# Mutating a minibinder against a GatB/YqeY domain-containing protein

Target, a GatB/YqeY domain-containing protein from the Terrabacteria group: MSQIVETITSQWKDAMKSGDALRKETLSSLRAAIKKAEIDARTGIELDETARQVIIDKEAKKRRESIEEYTKANRIDLADKEKAELEIIAEFLPQQMNDDELLVIVRDSISEVGAASAKEMGKVMGVLVPKIAGRADGKKASNLVKELLSQ

Starting minibinder: SNIRYLPEEEVEKFPALAIDAIINGKKVLPFLSKEDVFDFVEAAELAFMYYARYEKSKGKEGEKHYRQFLHFYDRGKKILQ

Predicted complex (target, then binder):
């Protein structure tokens, strides 16, 4: 039984009863995204909470991109709506890694692969991405890898 | 126990494009819609996660994780066409 799914469903029901349309629509989008992944896994595939966090993080990334686009177009009214949706979605994401935590994981990933140069960045990222998925920015992580392998 | 194990060279080639997409998104996949790029990145991250678990697992647990990897690997490839 997924704690994330149970919490989302409970809050979605509460939003329906209270008439909070924005929260209801946002939580409905999260429920749909998770359910789609579970249906696609009908061949015995089991999702865990980490996988659900990756799915929820995608929904957050969509809102971040929309905020940037609406802000650039000077449509602050639309950007503010996307920000409100993002705040709701963020309630279900894990605490993000700070820079110190990320650096430790990056160093561990470099060591695990035995990487000595930037030519091995692909191998390092292959080990690193699963460790940070849903909790840290992949571009930020890749820049740290490049910096450490260039020294 | 009838798992379709990918050739090692195919598994080794998967990370390069997937990593580029995770980092750069539509810049490296300009032929995809924004939605398809988000879906591809999601599939790639899930595939990486399950492959990592497969490498640390044995027996039926490892087989379960490899099937999970294949599901998202195949989804990612289908998005690319």
């Amino acid at each position: 039984m997924s704690q994330i799914v149970e919490t989302i469903t409970s809050q979605w029901k509460d939003a329906m009863k209270s008439g909070d349309a924005l929260r209801k629509e946002t939580l409905s989008s999260l429920r749909a995204a998770i359910k789609k992944a579970e249906i696609d896994a009908r061949t015995g595939i089991e999702l865990d909470e980490t996988a659900r966090q990756v799915i929820i993080d995608k929904e957050a990334k969509k809102r971040r991109e929309s905020i940037e686009e609406y802000t650039k177009a000077n449509r602050i009214d639309l950007a503010d709506k996307e920000k409100a949706e993002l705040e709701i979605i963020a309630e279900f994401l894990p605490q993000q890694m700070n820079d110190d935590e990320l650096l430790v994981i990056v160093r561990d990933s470099i060591s695990e692969v035995g990487a000595a140069s930037a030519k091995e960045m692909g191998k390092v990222m292959g080990v690193l991405v699963p460790k940070i998925a849903g909790r840290a920015d992949g571009k930020k992580a890749s820049n740290l890898v490049k910096e450490l392998l260039s020294q | 126990s009838n798992i379709r194990y990918l050739p090692e060279e195919e598994v080794e080639k998967f990370p390069a494009l997937a990593i580029d997409a995770i980092i750069n998104g539509k810049k490296v996949l300009p032929f995809l819609s924004k939605e398809d790029v988000f879906d591809f990145v999601e599939a790639a991250e899930l595939a990486f996660m399950y492959y990592a678990r497969y490498e640390k697992s044995k027996g039926k647990e490892g087989e379960k994780h490899y099937r999970q990897f294949l599901h998202f690997y195949d989804r990612g490839k289908k998005i690319l066409q």

All structures and binding outcomes here were computed, and none was measured.

## F48L+R53N

The F48L+R53N mutant's predicted affinity was higher than the starting design's. Leu48 kept the phenylalanine's contact with target Val129, while Asn53 gave up the arginine's salt bridge to target Asp48. Neither helix 2 mutation could be credited alone, but both were carried forward into the parent, the best design so far.

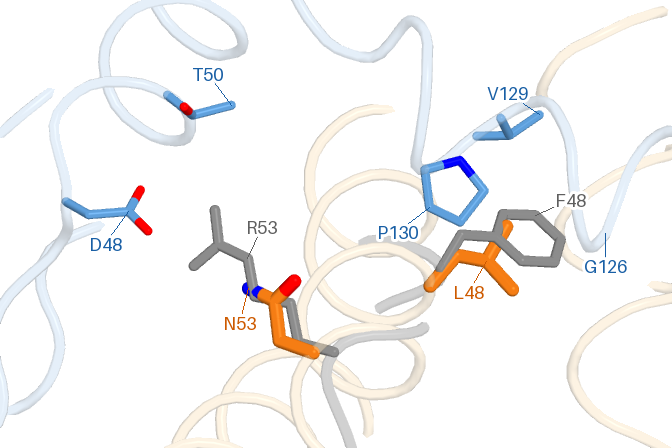
F48L+R53N near target Asp48 and Val129, with old side chains gray, new ones orange and target residues blue. In every panel, a dashed line is a polar contact in that particular model; a bond that most other predictions lack is treated as absent in the text.

## E45M

The computed verdict on E45M was strongly beneficial. In helix 2, Glu45 had only grazed target Val54 and Val129, whereas Met45 rested against Val129 and Gly138. A flexible, nonpolar side chain probably suited this greasy surface better than a charge. Binder Leu48 also moved from target Val129 to Gly122. This mutant became the parent.

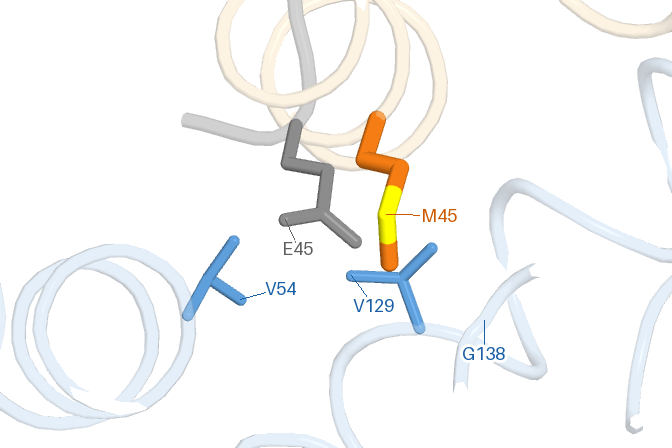
E45M with target Val54, Val129 and Gly138.

## K34R+F38Y

The binder bearing K34R+F38Y performed like the parent in the predictions. In helix 2, Arg34 preserved the salt bridge to target Glu69. Tyr38 stayed against target Lys58, Lys62 and Glu65, losing Lys61 but hydrogen-bonding to Glu65. The new bond brought no net advantage, and the parent stayed.

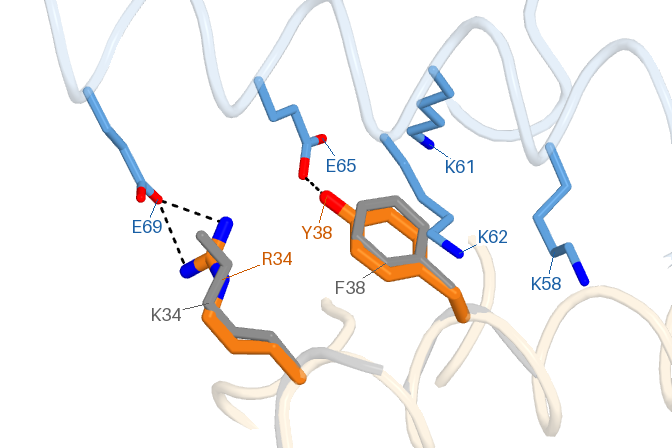
K34R+F38Y with target Lys58, Lys61, Lys62, Glu65 and Glu69.

## E12Q+F38I+L46I+H65Y

E12Q+F38I+L46I+H65Y was a predicted loss for binding. Binder positions 12 and 65 made no lasting target contact before or after, and Ile46 still met target Ala51 and Val54. Ile38 no longer reached target Glu65, and binder Glu42 lost its salt bridge to target Lys58. Removing the ring may have hurt, but no mutation was isolated. None was kept.

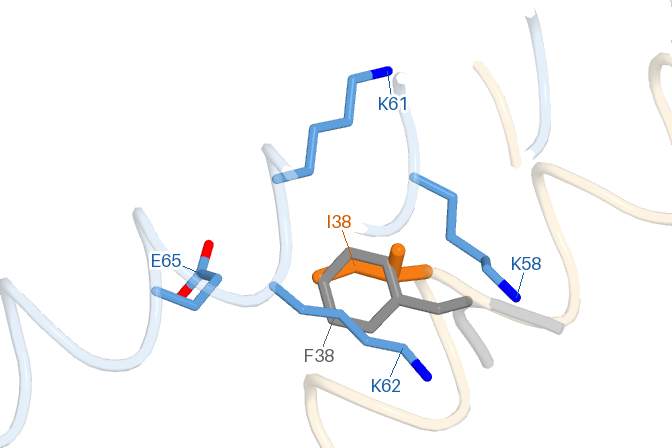
F38I with target Lys58, Lys61, Lys62 and Glu65.

## F38L+M45L+L48M+E55K

F38L+M45L+L48M+E55K greatly weakened predicted affinity. Leu38 kept the ring's partners, but Leu45 left target Val129 and Gly138 for Val54. Met48 moved to target Gly126, Val129 and Pro130, and Lys55 lost the glutamate's faint contact with target Lys123. The whole binder sat differently, obscuring individual effects, and the mutant was dropped.

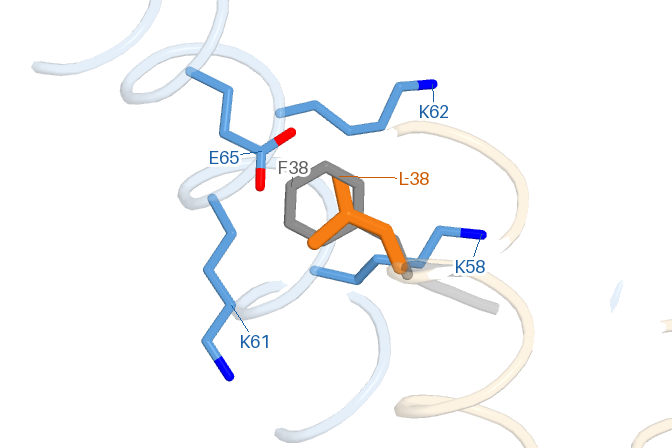
F38L with target Lys58, Lys61, Lys62 and Glu65.

## F38Y

With F38Y alone, the parent remained by far the better predicted binder. Tyr38 retained all the phenylalanine's partners and added a hydrogen bond to target Glu65. The contacts did not explain the loss, a reminder that an extra hydrogen bond guarantees nothing.

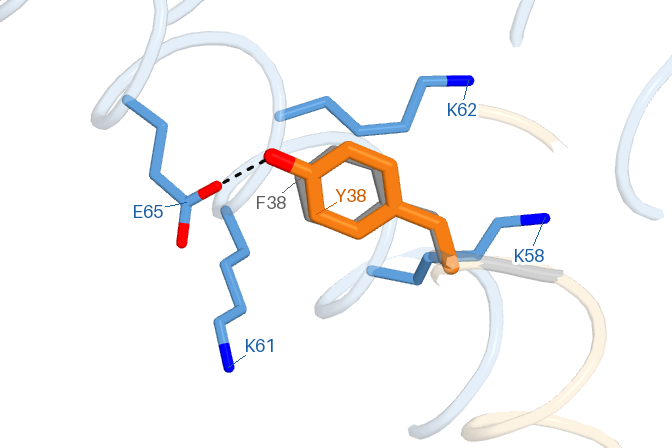
F38Y with target Lys58, Lys61, Lys62 and Glu65.

## L46K+A52Q

The L46K+A52Q mutant's predicted affinity was far below the parent's, and it was discarded. In helix 2, Leu46 had lain against target Ala51 and Val54, and Ala52 against target Gly126. The mutant could not be placed reliably, so its contacts were unknown. A charge on a nonpolar patch, or extra bulk against the target's backbone, could have been responsible.

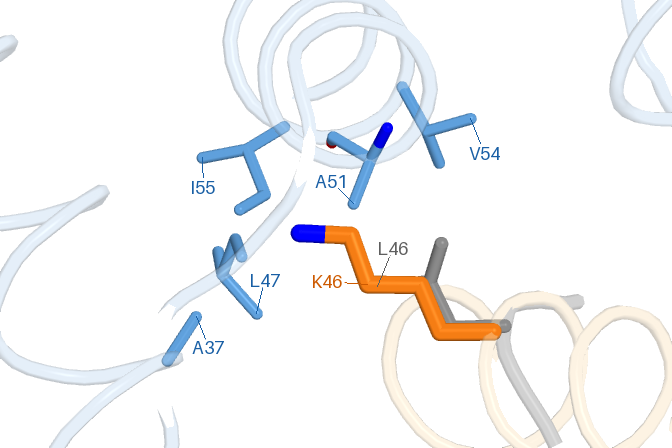
L46K, overlaid on the parent's pose, with target Ala51, Val54 and Ile55.

## I19V+K34R

The computed verdict on I19V+K34R was detrimental, so the parent stayed. In helix 1, the shorter Val19 still touched target Met121, but binder Ile23 lost target Asn143. Arg34 switched the salt bridge from target Glu69 to Glu65. Either conservative substitution might have disturbed the fit.

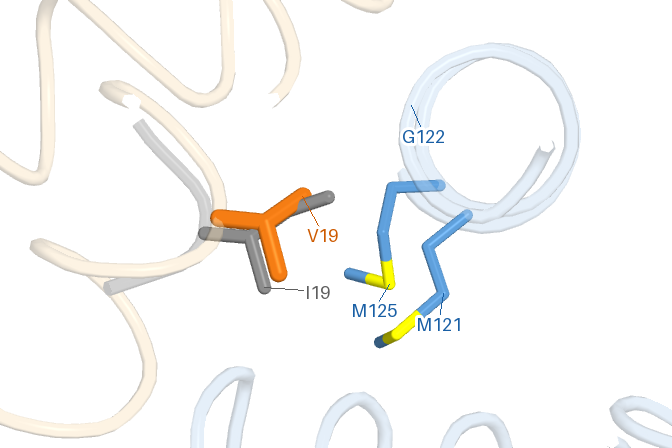
I19V with target Met121, Gly122 and Met125.

## K34R

The binder bearing only K34R badly underperformed the parent in the predictions and was set aside. Arg34 bridged both target Glu65 and Glu69, but binder Ile19, Ile23 and Leu48 lost target Met121, Asn143 and Gly122, respectively. That distant rearrangement may have outweighed the added bridge, though it left unexplained why K34R and F38Y each hurt alone yet were neutral together.

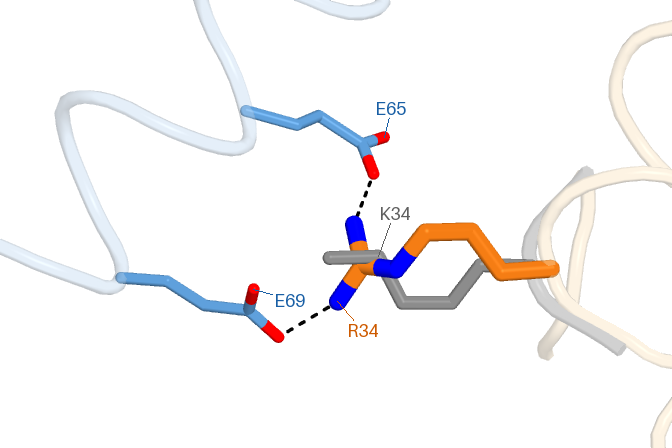
K34R with target Glu65 and Glu69.

## L46F

L46F was a large predicted loss for binding and was not kept. Phe46 met target Ala51 and Val54 as leucine had, but the binder was displaced. Its Asp39 lost a salt bridge to target Lys36, and its Tyr50 a hydrogen bond to target Asp48. The ring was probably too bulky for this spot.

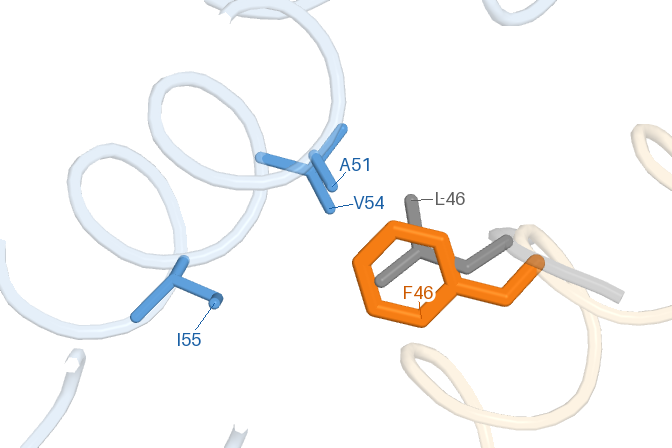
L46F with target Ala51, Val54 and Ile55.

## F72M

F72M sharply weakened predicted affinity, leaving the parent in place. Phe72, in helix 3, had nestled against target Ala37 and Leu47; with methionine, no trustworthy binding arrangement emerged. The rigid ring may have anchored this helix in a way that a flexible chain could not.

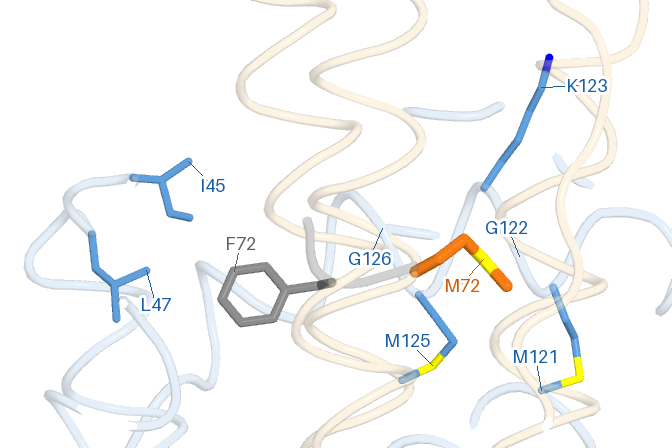
F72M, overlaid on the parent's pose, with target residues including Ile45, Leu47 and Met125.

## L48M

With L48M, the parent was matched as a predicted binder. Met48 touched target Met125 where leucine had touched Gly122, and binder Ile19 and Ile22 gained target Met125 and Gly138, respectively. The site apparently accepted either nonpolar side chain, and leucine was retained.

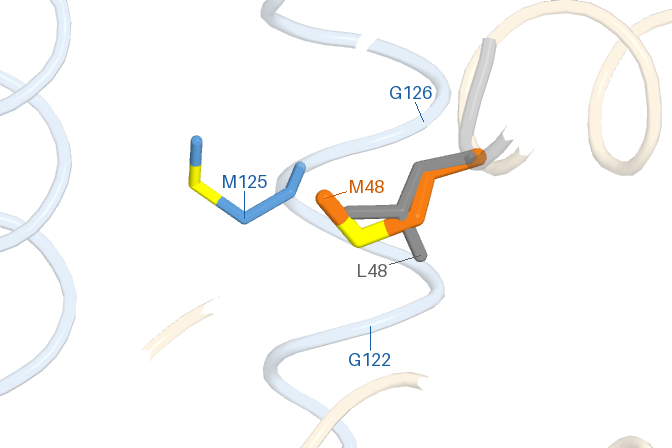
L48M with target Gly122, Met125 and Gly126.

## F38Y+A44G+N53R+Q68L

The F38Y+A44G+N53R+Q68L mutant's predicted affinity was higher than the parent's. Tyr38 again hydrogen-bonded to target Glu65, and position 44 stayed clear of the target. Arg53 restored the original salt bridge to target Asp48. In helix 3, Leu68 reached target Ile39 as well as the glutamine's partner, Ile45.

Covering these loop isoleucines and pairing with the aspartate both made chemical sense, but neither was tested separately, and F38Y alone had hurt. All these mutations entered the new parent.

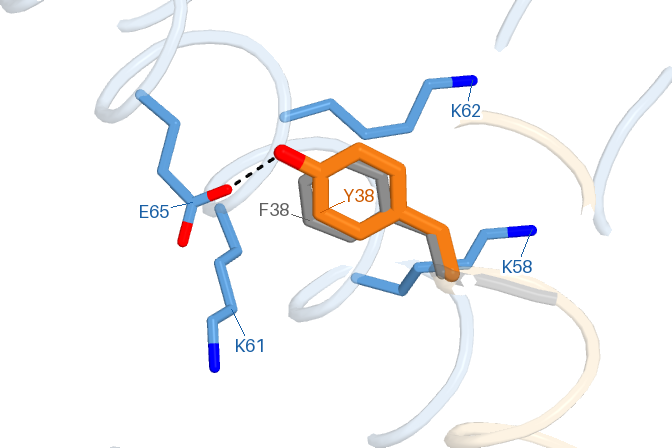
F38Y with target Lys58, Lys61, Lys62 and Glu65.

## E8K+Y38I

The computed verdict on E8K+Y38I was strongly detrimental, and neither mutation was kept. Binder position 8 remained away from the target. Ile38 touched target Lys58, Lys61, Lys62 and Glu65 but could not hydrogen-bond, and binder Asp39 lost its bridge to target Lys36. An aromatic ring may lie better along these long side chains, though the charge reversal could also have contributed.

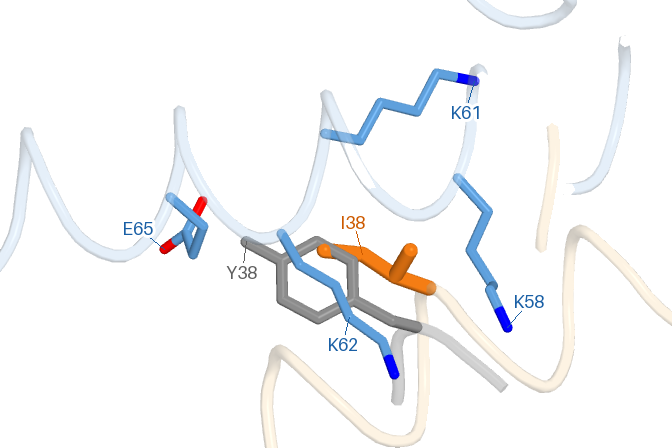
Y38I with target Lys58, Lys61, Lys62 and Glu65.

## E35D+L46I+L48M+L68M

The binder bearing E35D+L46I+L48M+L68M underperformed the parent in the predictions and was dropped. Asp35 kept the salt bridge to target Lys62, while Ile46 added target Ile55, Met48 moved to target Met125, and Met68 added target Leu47. However, binder Tyr50 and His71 lost hydrogen bonds to target Asp48 and the Glu38 backbone, respectively. The extra packing may have compromised the surrounding fit.

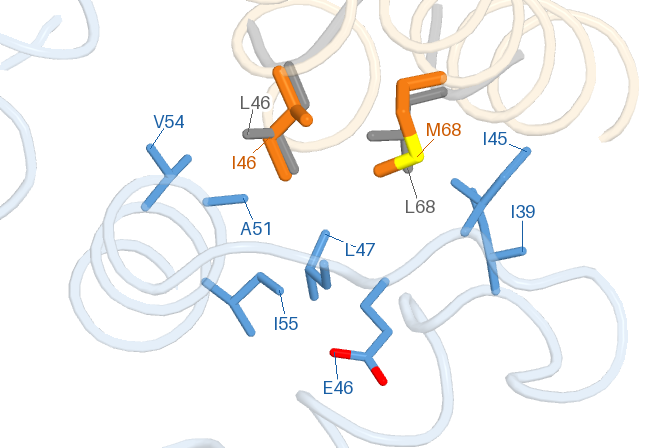
L46I+L68M with target Ile39, Ile45, Leu47, Ala51, Val54 and Ile55.

## E35R

E35R was predicted to be binding-neutral. Glu35, in helix 2, had formed a salt bridge with target Lys62, whereas Arg35 found no stable partner. That bridge apparently contributed little, perhaps because water competed for the charges. The parent kept its glutamate.

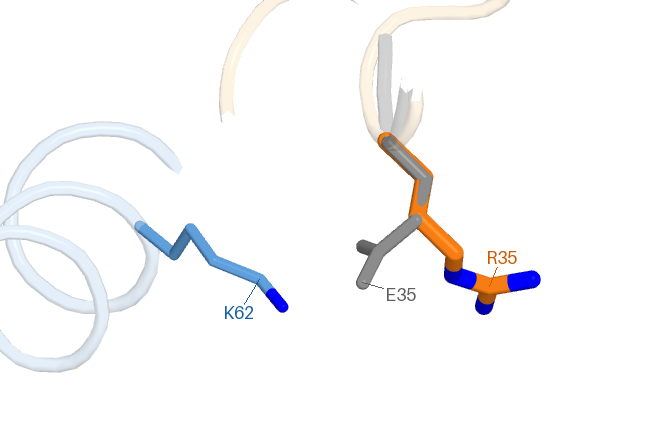
E35R with target Lys62.

## L46F in the updated parent

L46F weakened predicted affinity in this background too, and leucine stayed. Phe46 reached target Ile55 in addition to Ala51 and Val54, but binder Glu42 lost Ile55, and binder Tyr50 again lost its bond to target Asp48. The ring seemed to crowd out its neighbors.

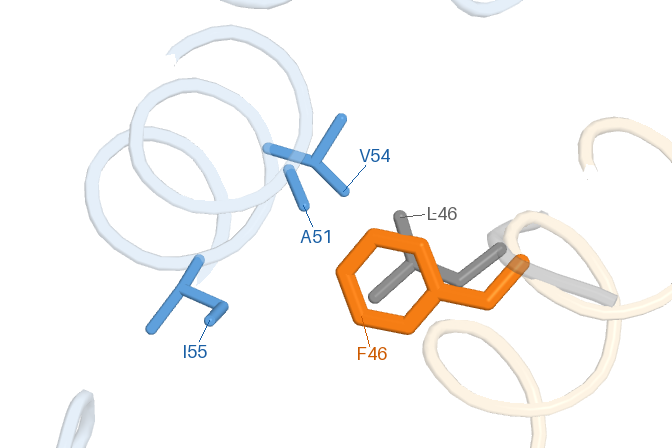
L46F with target Ala51, Val54 and Ile55.

## A52G

With A52G, the parent was equaled as a predicted binder. Gly52 only brushed target Gly126, which alanine had rested against, while binder Met49 gained target Thr50. The methyl group appeared dispensable, but removing it offered nothing, so alanine remained.

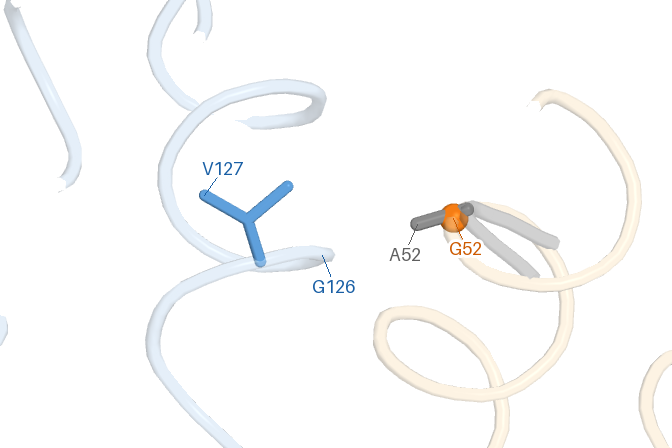
A52G with target Gly126 and Val127.

## R75Y

The R75Y mutant's predicted affinity was far lower than the parent's, and it was discarded. Arg75, in helix 3, had hydrogen-bonded to the backbone of target Lys36 and touched Ala37. Tyr75 bonded to target Lys58 instead, and the binder settled into a different position, losing target Met121, Asn143 and Gly122. Arginine's long reach to the backbone probably helped hold the original alignment.

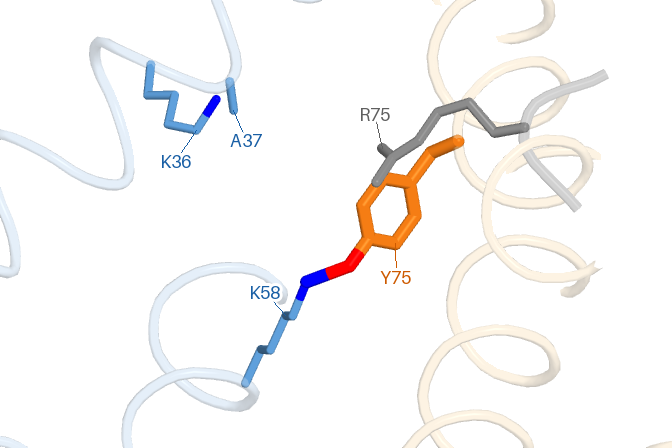
R75Y with target Lys36, Ala37 and Lys58.

## The resulting design

The best design overall was the F38Y+A44G+N53R+Q68L mutant. With Arg53 restored, it differed from the start by F38Y+A44G+E45M+F48L+Q68L. It had a confidently modelled interface and was predicted to bind far better than the starting design.

Final sequence: SNIRYLPEEEVEKFPALAIDAIINGKKVLPFLSKEDVYDFVEAGMLALMYYARYEKSKGKEGEKHYRLFLHFYDRGKKILQ

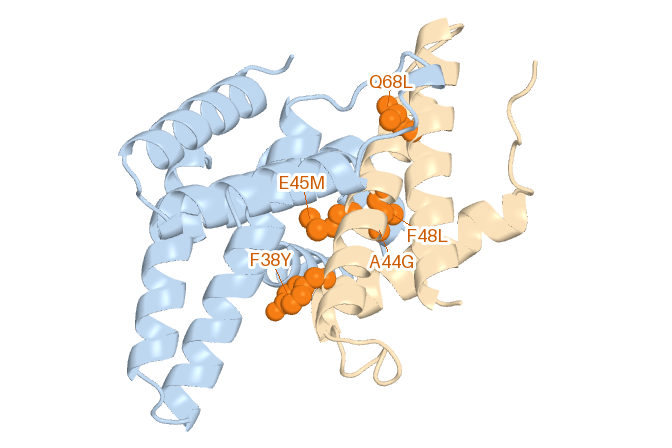
The final complex, with the target pale blue, the binder pale orange and side chains that differ from the start as orange spheres.

## What this target wants from a binder

The predictions favored well-fitted nonpolar side chains along binder helix 2. Methionine at 45, against target Val129, gave the clearest gain, and leucine at 46 suited target Ala51 and Val54. Position 48 accepted leucine or methionine, and 52 alanine or glycine. The best designs had an aromatic residue at 38 beside target Lys58, Lys62 and Glu65, with tyrosine's value depending on the accompanying mutations.

In helix 3, the predictions favored Phe72 against target Ala37 and Leu47, and Arg75 at the target Lys36 backbone. Binder Leu68 on the target's loop isoleucines and Arg53 opposite target Asp48 succeeded only as part of a group. In helix 1, Ile19 and Ile23 accompanied every improvement, ending against target Met121 and Asn143.

The changes to avoid, on these predictions, were returning glutamate to 45, placing a ring at 46, introducing L46K+A52Q, swapping Lys34 alone for arginine, and replacing Phe72 with methionine or Arg75 with tyrosine. An added salt bridge or hydrogen bond was a poor guide by itself; preserving the fit across the whole interface appeared to matter more.